# Antibody Fv interface with a Bacillota YlbF family regulator

Target, the YlbF family regulator (residues written without a prefix): MNAYDKGTELARALKESDEFKALGKARRELDTDAGARDMVKDFLRKQMEMQIEVMSGKADVKAKQDSLQKLGELLSLNARARDYISAYFRFQQVMQDIYKMIGDAVGEGMDPFAEK

Starting Fv (H: heavy, L: light, each numbered sequentially): VH: DVQLQESGPSLVKPSQTLSLTCSVTGDSVTLDFWSWIRKFPGNRLEYMGYVFFKGLAVYNPSLKSRISITRDTSKNQYYLDLNSVTTEDTATYYCANLRGEYWGQGTLVTVSA VL: DIVLTQSPATLSVTPGNSVSLSCRASQSVRNDLHWYQQKSHESPRLLIKAASERLSGIPSRFSGSGSGTDFTLSINSVETEDFGMYFCQQYLQVPLTFGGGTKLEIK

Folding the sequences together gives this model.
Amino acid sequence: MNAYDKGTELARALKESDEFKALGKARRELDTDAGARDMVKDFLRKQMEMQIEVMSGKADVKAKQDSLQKLGELLSLNARARDYISAYFRFQQVMQDIYKMIGDAVGEGMDPFAEK
Amino acid sequence: DVQLQESGPSLVKPSQTLSLTCSVTGDSVTLDFWSWIRKFPGNRLEYMGYVFFKGLAVYNPSLKSRISITRDTSKNQYYLDLNSVTTEDTATYYCANLRGEYWGQGTLVTVSA
Amino acid sequence: DIVLTQSPATLSVTPGNSVSLSCRASQSVRNDLHWYQQKSHESPRLLIKAASERLSGIPSRFSGSGSGTDFTLSINSVETEDFGMYFCQQYLQVPLTFGGGTKLEIK
């Protein structure tokens, strides 16, 4: 059993998934509207920055939440941006589920506090 | 397959808050835009608002002072609260995803003294 | 707000004949227009998205056309199951708005 061979099979399965196909379709529609694409990029960047600040315990979470709300409202005025964001988060959930499956399977060896 | 089901009171008195629940099965409330829509007597439809990623919400400006749409990810539900109702708020209320692919069956809410 | 005006308000038709339903927007909505069917005591059912994209499972006798401000839903060879209300809805800007509807009824 070769982990790299199974990784290749997983990559193919992901590319053939309904979630990835929907993301590709939504991306092609988004690419027809540069303003919408820029809003999506900015929204995703800000969402990631806020996640990092929450993880680090920074005190400025409220200001970041307010900024994200304003951008989310502007983004929601664009059908292509709305559709892309939905497809994006659905595919991200698939990826997170897979990462969790892998992490659960190998977690004992990766945890220096686990006792065998 | 995604299913939506509205629940809540069928009768509300004027000046009270109308509170409705939408239960979502077959999909996660965290992964789409989830909306409330109402149909008045006389077949007029009104889009009330929607809630989406991270709990962000967008409201019809005509309702913004009275409306709140929230969600509970642990129960996979989202909610409508409409404050200070009048008889003009009598309608059938629907939950639906924003793209209109999935709808609840609707619940008639009557506002009457 | 974008106002959607549907005409006619009521359309009487004999099954087997074809009809067209009109939706006119007060300003351009590009192609961001949906068509719904709603039968008595049922929830709305999405037929056409993005002005012309028929959803999976919708009979081919339904088609949508138009862009900008003028949109048409066509039903070729109307069947008895097609009677009910038809609504257009714009998807371009908040507040999302619906047309007043067209009632399709048997002649």

All binding outcomes here come from computed assessments of predicted structures, not from measurements.

## CDR-L3 and L77

The first candidate combines H:T30A, H:G55K and L:V94P for a predicted gain over the starting Fv. H:K55 adds a backbone hydrogen bond to Q69 where glycine had no stable contact, L:P94 rests against L77 as valine did, and H:30 stays out of the interface. Elsewhere, H:Y50 gains a hydrogen bond to R82 and the H:L31 backbone gains one to S86. No single mutation can take the credit, and all three carry forward in the incumbent, the best design so far.

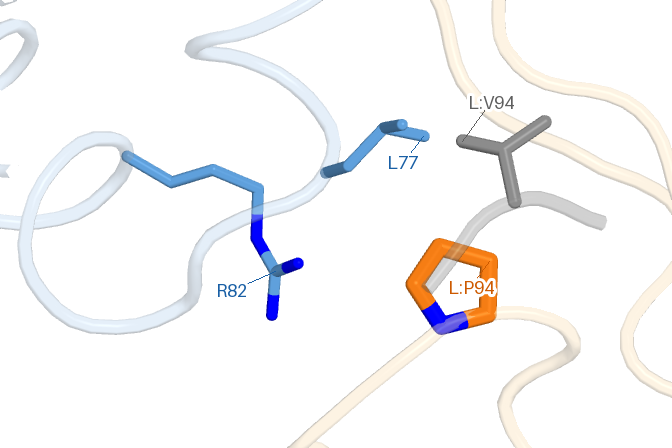
L:V94P beside L77 and R82, with the old side chain in gray, the new one in orange and target residues in blue. Throughout, dashed lines are the polar contacts of just the one model drawn; only those that persist from model to model count as bonds in the text.

L:P94I alone gives a predicted loss. Isoleucine still meets L77, but the H:Y50 bond to R82 and the H:L31 bond to S86 disappear. Proline's rigid ring may help set the loop, and with it the fit of the heavy chain.

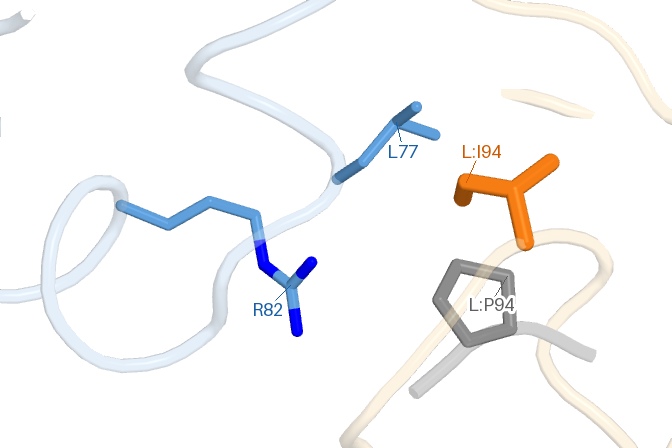
L:P94I with target residues L77 and R82.

## The region around R82

With H:K55G, H:L98D and H:R99K, the prediction is a loss. H:D98 replaces a nonpolar contact with a salt bridge to R82, and H:K99 keeps the salt bridge to D83. However, the H:55 bond to Q69 goes, as does the H:Y50 bond to R82. Aspartate may compete with tyrosine for that arginine, though this candidate cannot establish it.

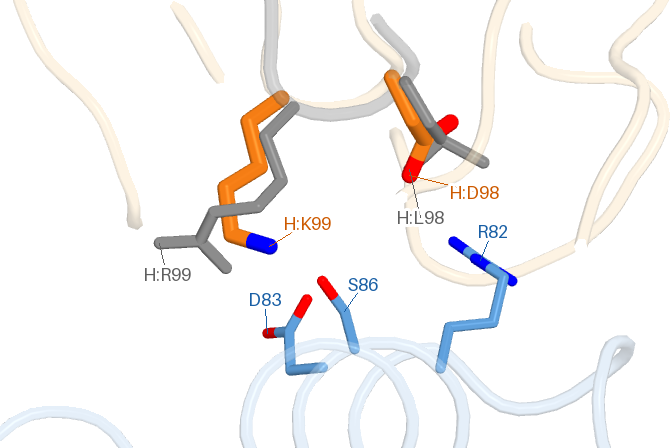
H:R99K and H:L98D near R82, D83 and S86.

Pairing H:D32E with H:Y50M brings a large predicted loss. The longer glutamate preserves the salt bridge to R90 but gives up aspartate's hydrogen bond to S86. Methionine still lies against R82, yet lacks the hydroxyl with which tyrosine bonds to R82 and the S76 backbone. Both mutations thus sacrifice polar contacts.

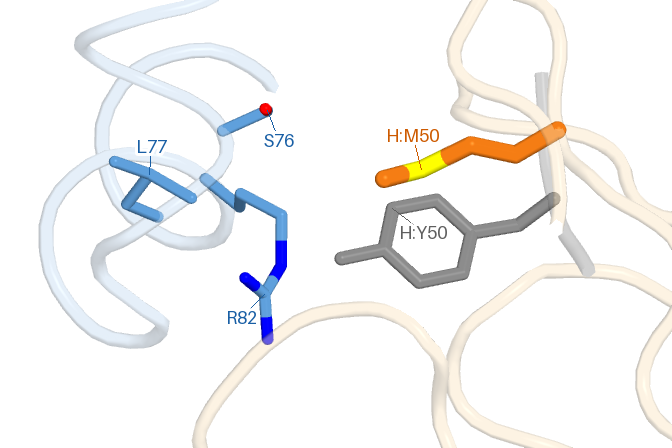
H:Y50M with S76, L77 and R82.

H:K54R and H:L98N together yield a predicted gain and enter the incumbent. H:N98 keeps leucine's contact with R82 and adds a hydrogen bond, its neutral amide being a suitable acceptor for arginine. Neither residue at H:54 engages the target consistently, so asparagine is the likelier contributor, although it is not tested alone.

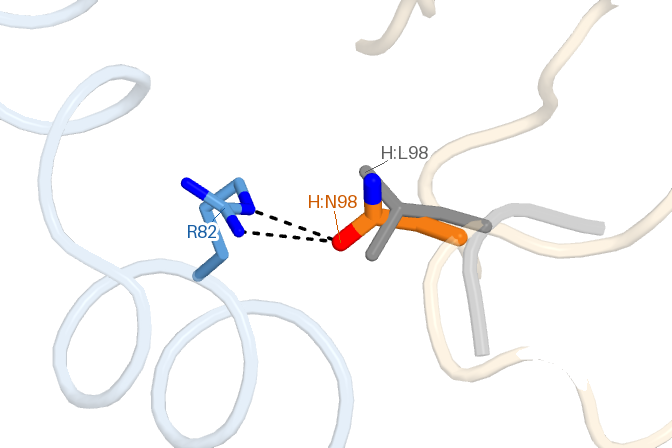
H:L98N next to R82.

A large predicted loss follows from H:Y50T alone. The complex can no longer be modelled reliably, so its new contacts are unknown. Threonine has a hydroxyl but is probably too short to bridge the S76 backbone and R82, and it has no ring to lay against the arginine.

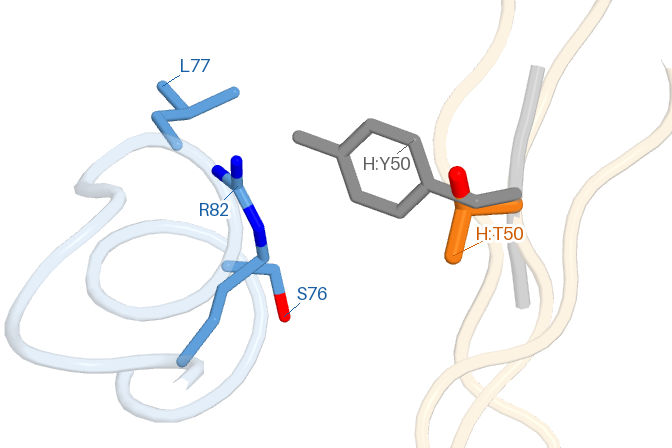
H:Y50T laid onto the earlier design's pose, with S76, L77 and R82.

The candidate carrying H:D32T and H:Y50K is a large predicted loss, again with an uncertain binding geometry. Threonine removes the charge that paired with R90, while lysine would put a positive charge near R82 in place of tyrosine's ring and hydroxyl. Either could be damaging.

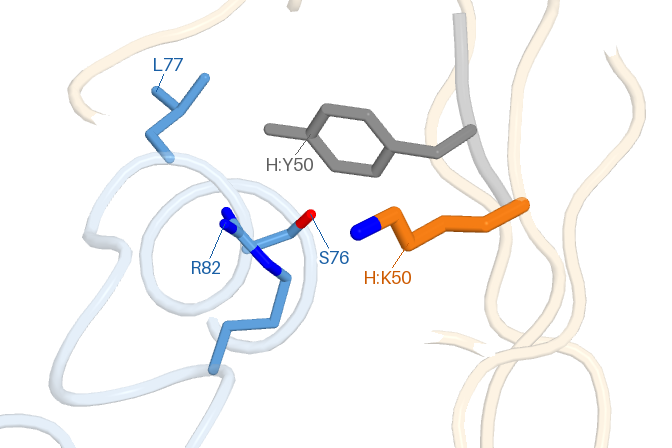
H:Y50K shown with S76, L77 and R82.

## The flanks of the heavy- and light-chain contacts

H:D27I, H:L56I and H:R99L leave predicted binding essentially unchanged, and the incumbent stays. H:I56 covers Q69, G72 and E73 just as leucine does. H:I27 trades the R90 salt bridge for contact with Q93, and H:L99 trades the D83 salt bridge for contact with S86, also removing a positive charge near R90. New contacts from H:F33, H:F52 and H:F53 may offset these sacrifices and the loosening of H:L31.

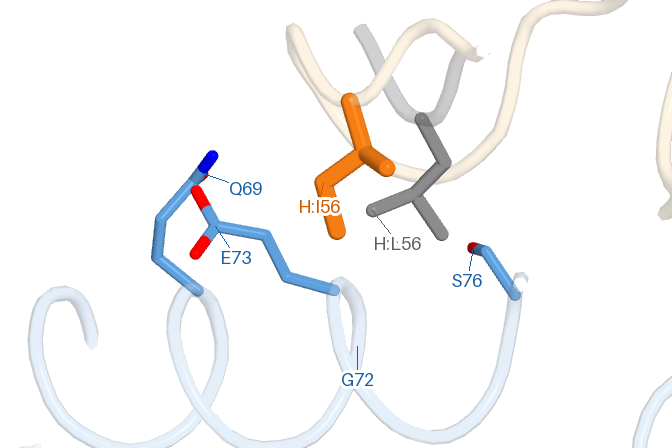
H:L56I beside Q69, G72, E73 and S76.

Combining H:D27Q, L:N31D and L:Y91K produces a predicted loss. H:Q27 touches R90 and Q93 but cannot form a salt bridge. L:D31 loses asparagine's hydrogen bond to R80 and sits near the like-charged E29, while L:K91 exchanges contact with A79 for a backbone hydrogen bond to R82. The whole Fv shifts on the target, making the effects hard to separate.

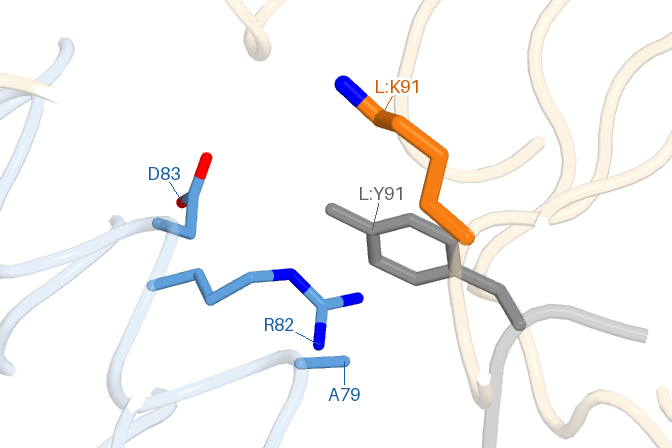
L:Y91K with A79, R82 and D83.

For L:E53Q with L:Y91F, the result is a predicted loss. Phenylalanine preserves the ring's contact with A79. Glutamine removes a like-charge approach to E29, but also the salt bridge to K25, which it now only grazes. That broken ion pair is the clearest change, though the missing tyrosine hydroxyl could matter too.

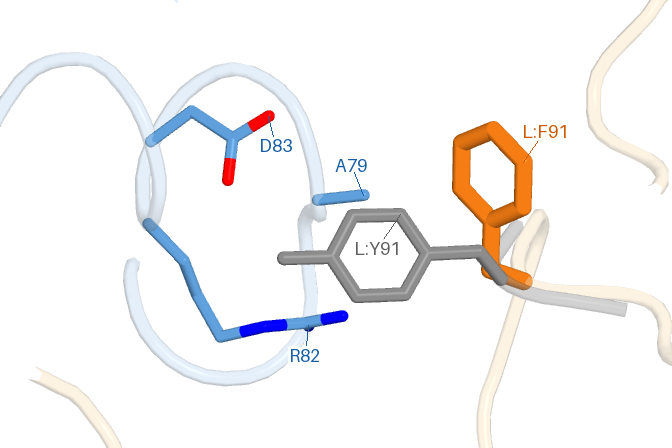
L:Y91F near A79, R82 and D83.

H:L31G plus H:R99K registers a predicted loss. Leucine nestles against F89, R90 and Q93, with backbone hydrogen bonds to S86 and R90. Glycine retains little of this, and neighboring H:D32 loses its bond to S86, suggesting that the leucine side chain steadies the loop. H:K99 still touches D83 but without the salt bridge, which may add to the cost.

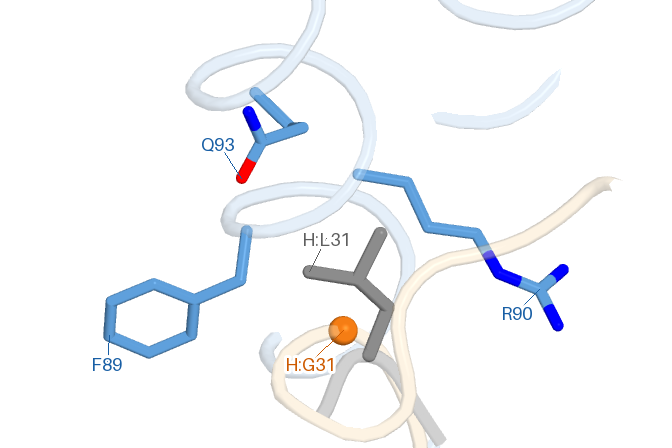
H:L31G with F89, R90 and Q93.

H:L56G, on its own, is a predicted gain and joins the incumbent. Leucine lay across Q69, G72 and E73, whereas glycine only skims E73 and S76, and H:F53 now reaches G72. A greasy side chain may be of little use on this largely polar patch, and removing it may let CDR-H2 settle closer to the helix.

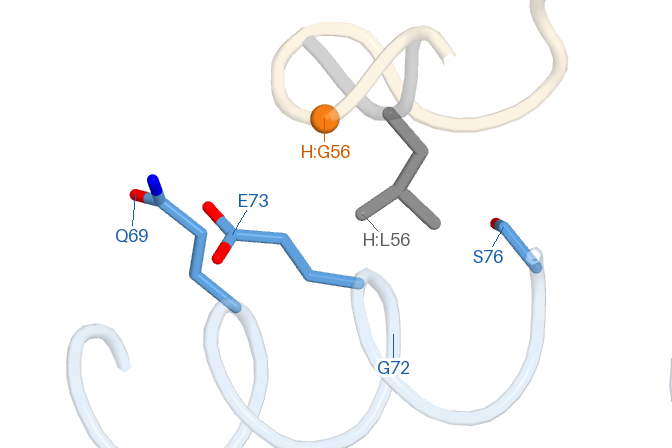
H:L56G beside Q69, G72, E73 and S76.

Introducing H:L31P and H:G56Y leads to a large predicted loss. Proline keeps the F89 contact but loses those with R90 and Q93, along with the backbone hydrogen bonds, and H:D27 parts from R90. Tyrosine spreads over F43, Q69, G72 and E73, while H:F53 leaves G72. Both a distorted CDR-H1 and renewed bulk at H:56 are plausible causes.

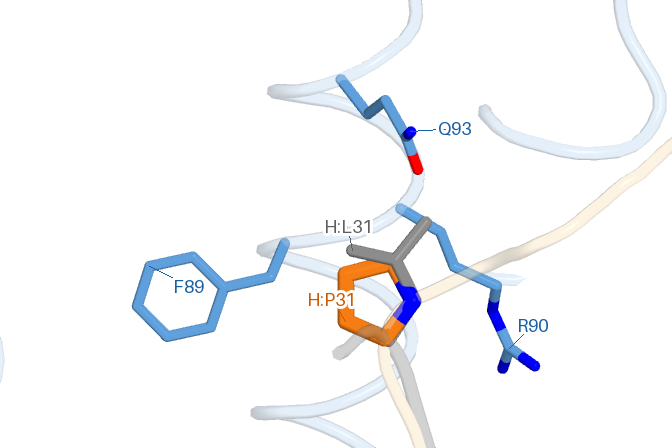
H:L31P with F89, R90 and Q93.

## The central helices and the loops facing them

The combination of H:Y50F, L:E53D and L:P94E scores as a large predicted loss. Phenylalanine touches S76 and R82 but cannot hydrogen-bond to them, and the shorter L:D53 no longer reaches K25. L:E94 keeps the L77 contact and adds a salt bridge to R82, which evidently does not compensate. The result fits a need for the H:50 hydroxyl without isolating it.

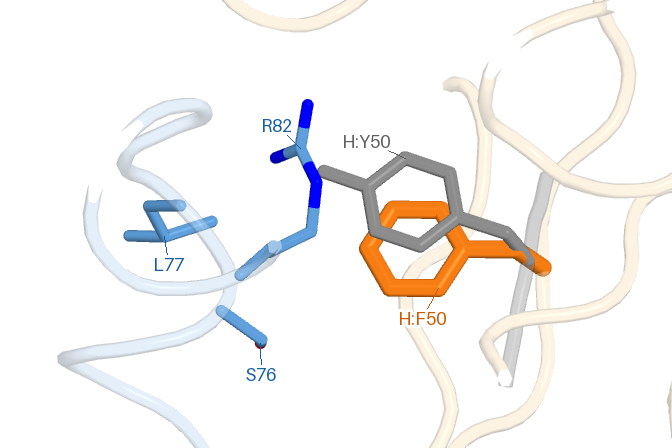
H:Y50F with S76, L77 and R82.

H:F33D, H:N98Q and L:P94F amount to a large predicted loss, and no dependable arrangement of the complex emerges. The mutations remove a ring that covered S76 and R82, lengthen the amide bonded to R82, and put a bulky ring where proline met L77. Which matters most is unresolved.

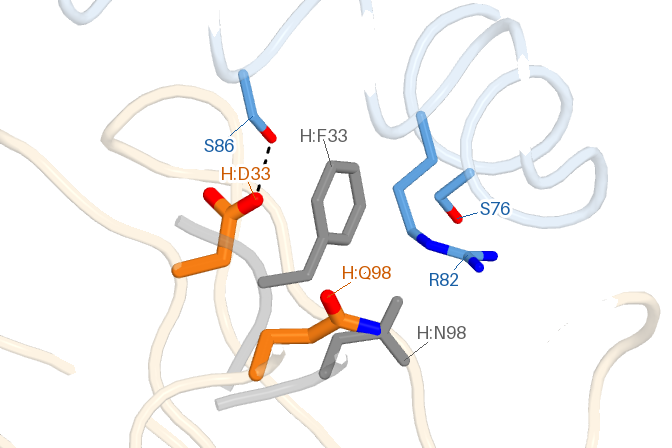
H:F33D and H:N98Q near S76, R82 and S86.

With H:D32K, L:L92I and L:L96P comes a large predicted loss, and the model cannot place the Fv with confidence. Both original leucines touch the target only lightly, whereas H:D32 bonds to S86 and pairs with R90. Reversing its charge is the obvious suspect, though a new proline could also reshape CDR-L3.

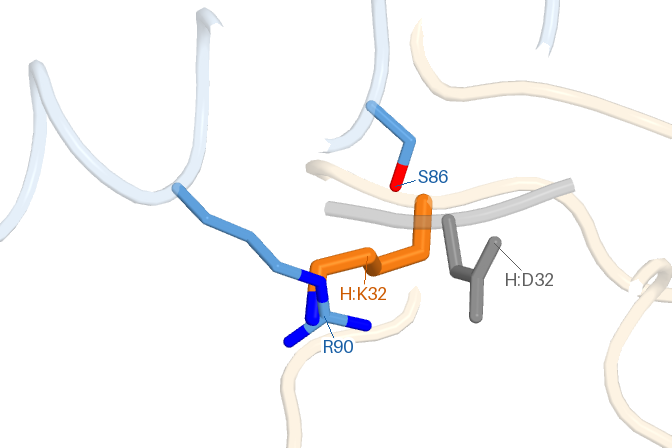
H:D32K laid onto the earlier design's pose, with S86 and R90.

L:L92F makes no appreciable predicted difference and is not adopted. Leucine brushes L77, A79 and R80, and phenylalanine brushes only A79. The position appears peripheral enough to accept a ring without benefiting from it.

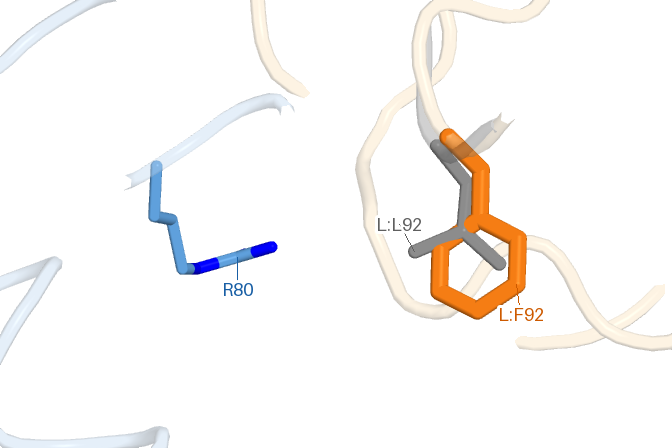
L:L92F near R80.

L:Y91V alone causes a large predicted loss. In this incumbent, tyrosine lies against A79 and D83 and hydrogen-bonds to D83, while valine makes only glancing contact with A79 and R82. H:L31 also loses its backbone bond to R90. The short side chain probably leaves a gap that disturbs the fit across both chains.

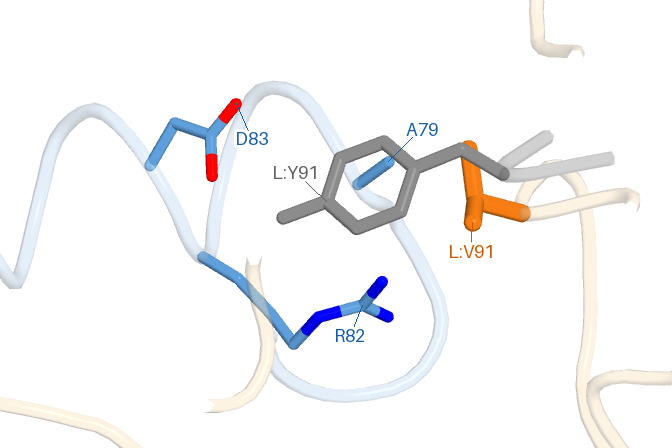
L:Y91V with A79, R82 and D83.

## The complete interface

The best design overall carries H:T30A, H:K54R, H:G55K, H:L56G, H:L98N and L:V94P. It represents a large predicted gain over the start, and its interface is modelled with confidence.

Final Fv: VH: DVQLQESGPSLVKPSQTLSLTCSVTGDSVALDFWSWIRKFPGNRLEYMGYVFFRKGAVYNPSLKSRISITRDTSKNQYYLDLNSVTTEDTATYYCANNRGEYWGQGTLVTVSA VL: DIVLTQSPATLSVTPGNSVSLSCRASQSVRNDLHWYQQKSHESPRLLIKAASERLSGIPSRFSGSGSGTDFTLSINSVETEDFGMYFCQQYLQPPLTFGGGTKLEIK

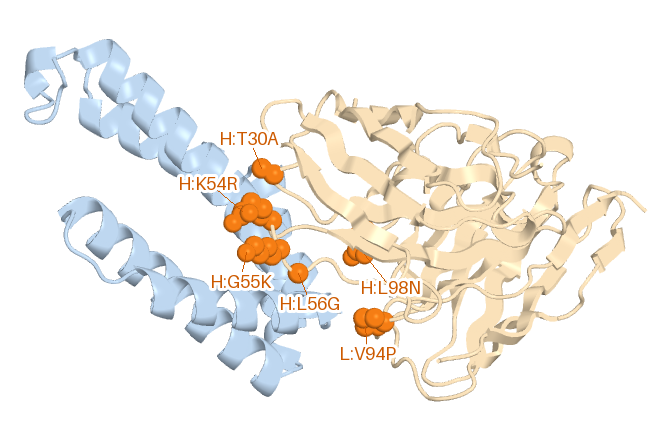
The whole final complex, with the target in pale blue, the Fv in pale orange and side chains that differ from the start as orange spheres.

## What the target wants from a binder

The predictions favor surrounding R82 with rings and neutral hydrogen-bonding groups. Tyrosine at H:50 bridges R82 and the S76 backbone, and every candidate replacing it shows a large predicted loss. Phenylalanine at H:33 and asparagine at H:98 complete this site, on less direct evidence. Acids at H:98 or L:94 form salt bridges to R82, but appear only in candidates with predicted losses.

On the light chain, the models prefer tyrosine at L:91 against A79 and D83, and proline at L:94 against L77. Candidates that disturb the L:E53 pairing with K25 or the L:N31 bond to R80 also fall behind, always with other mutations present.

Around S86, F89 and R90, the combined mutations point to leucine at H:31 and aspartate at H:32. Near Q69, G72 and E73, glycine at H:56 is favored over leucine, leaving H:F53 in contact with F43 and G72. L:92 tolerates phenylalanine, and the salt bridges of H:D27 and H:R99 appear replaceable in at least one combination.

The predictions argue against shortening either key tyrosine, placing positive charge at H:32 or H:50, putting glycine or proline at H:31, and restoring bulk at H:56.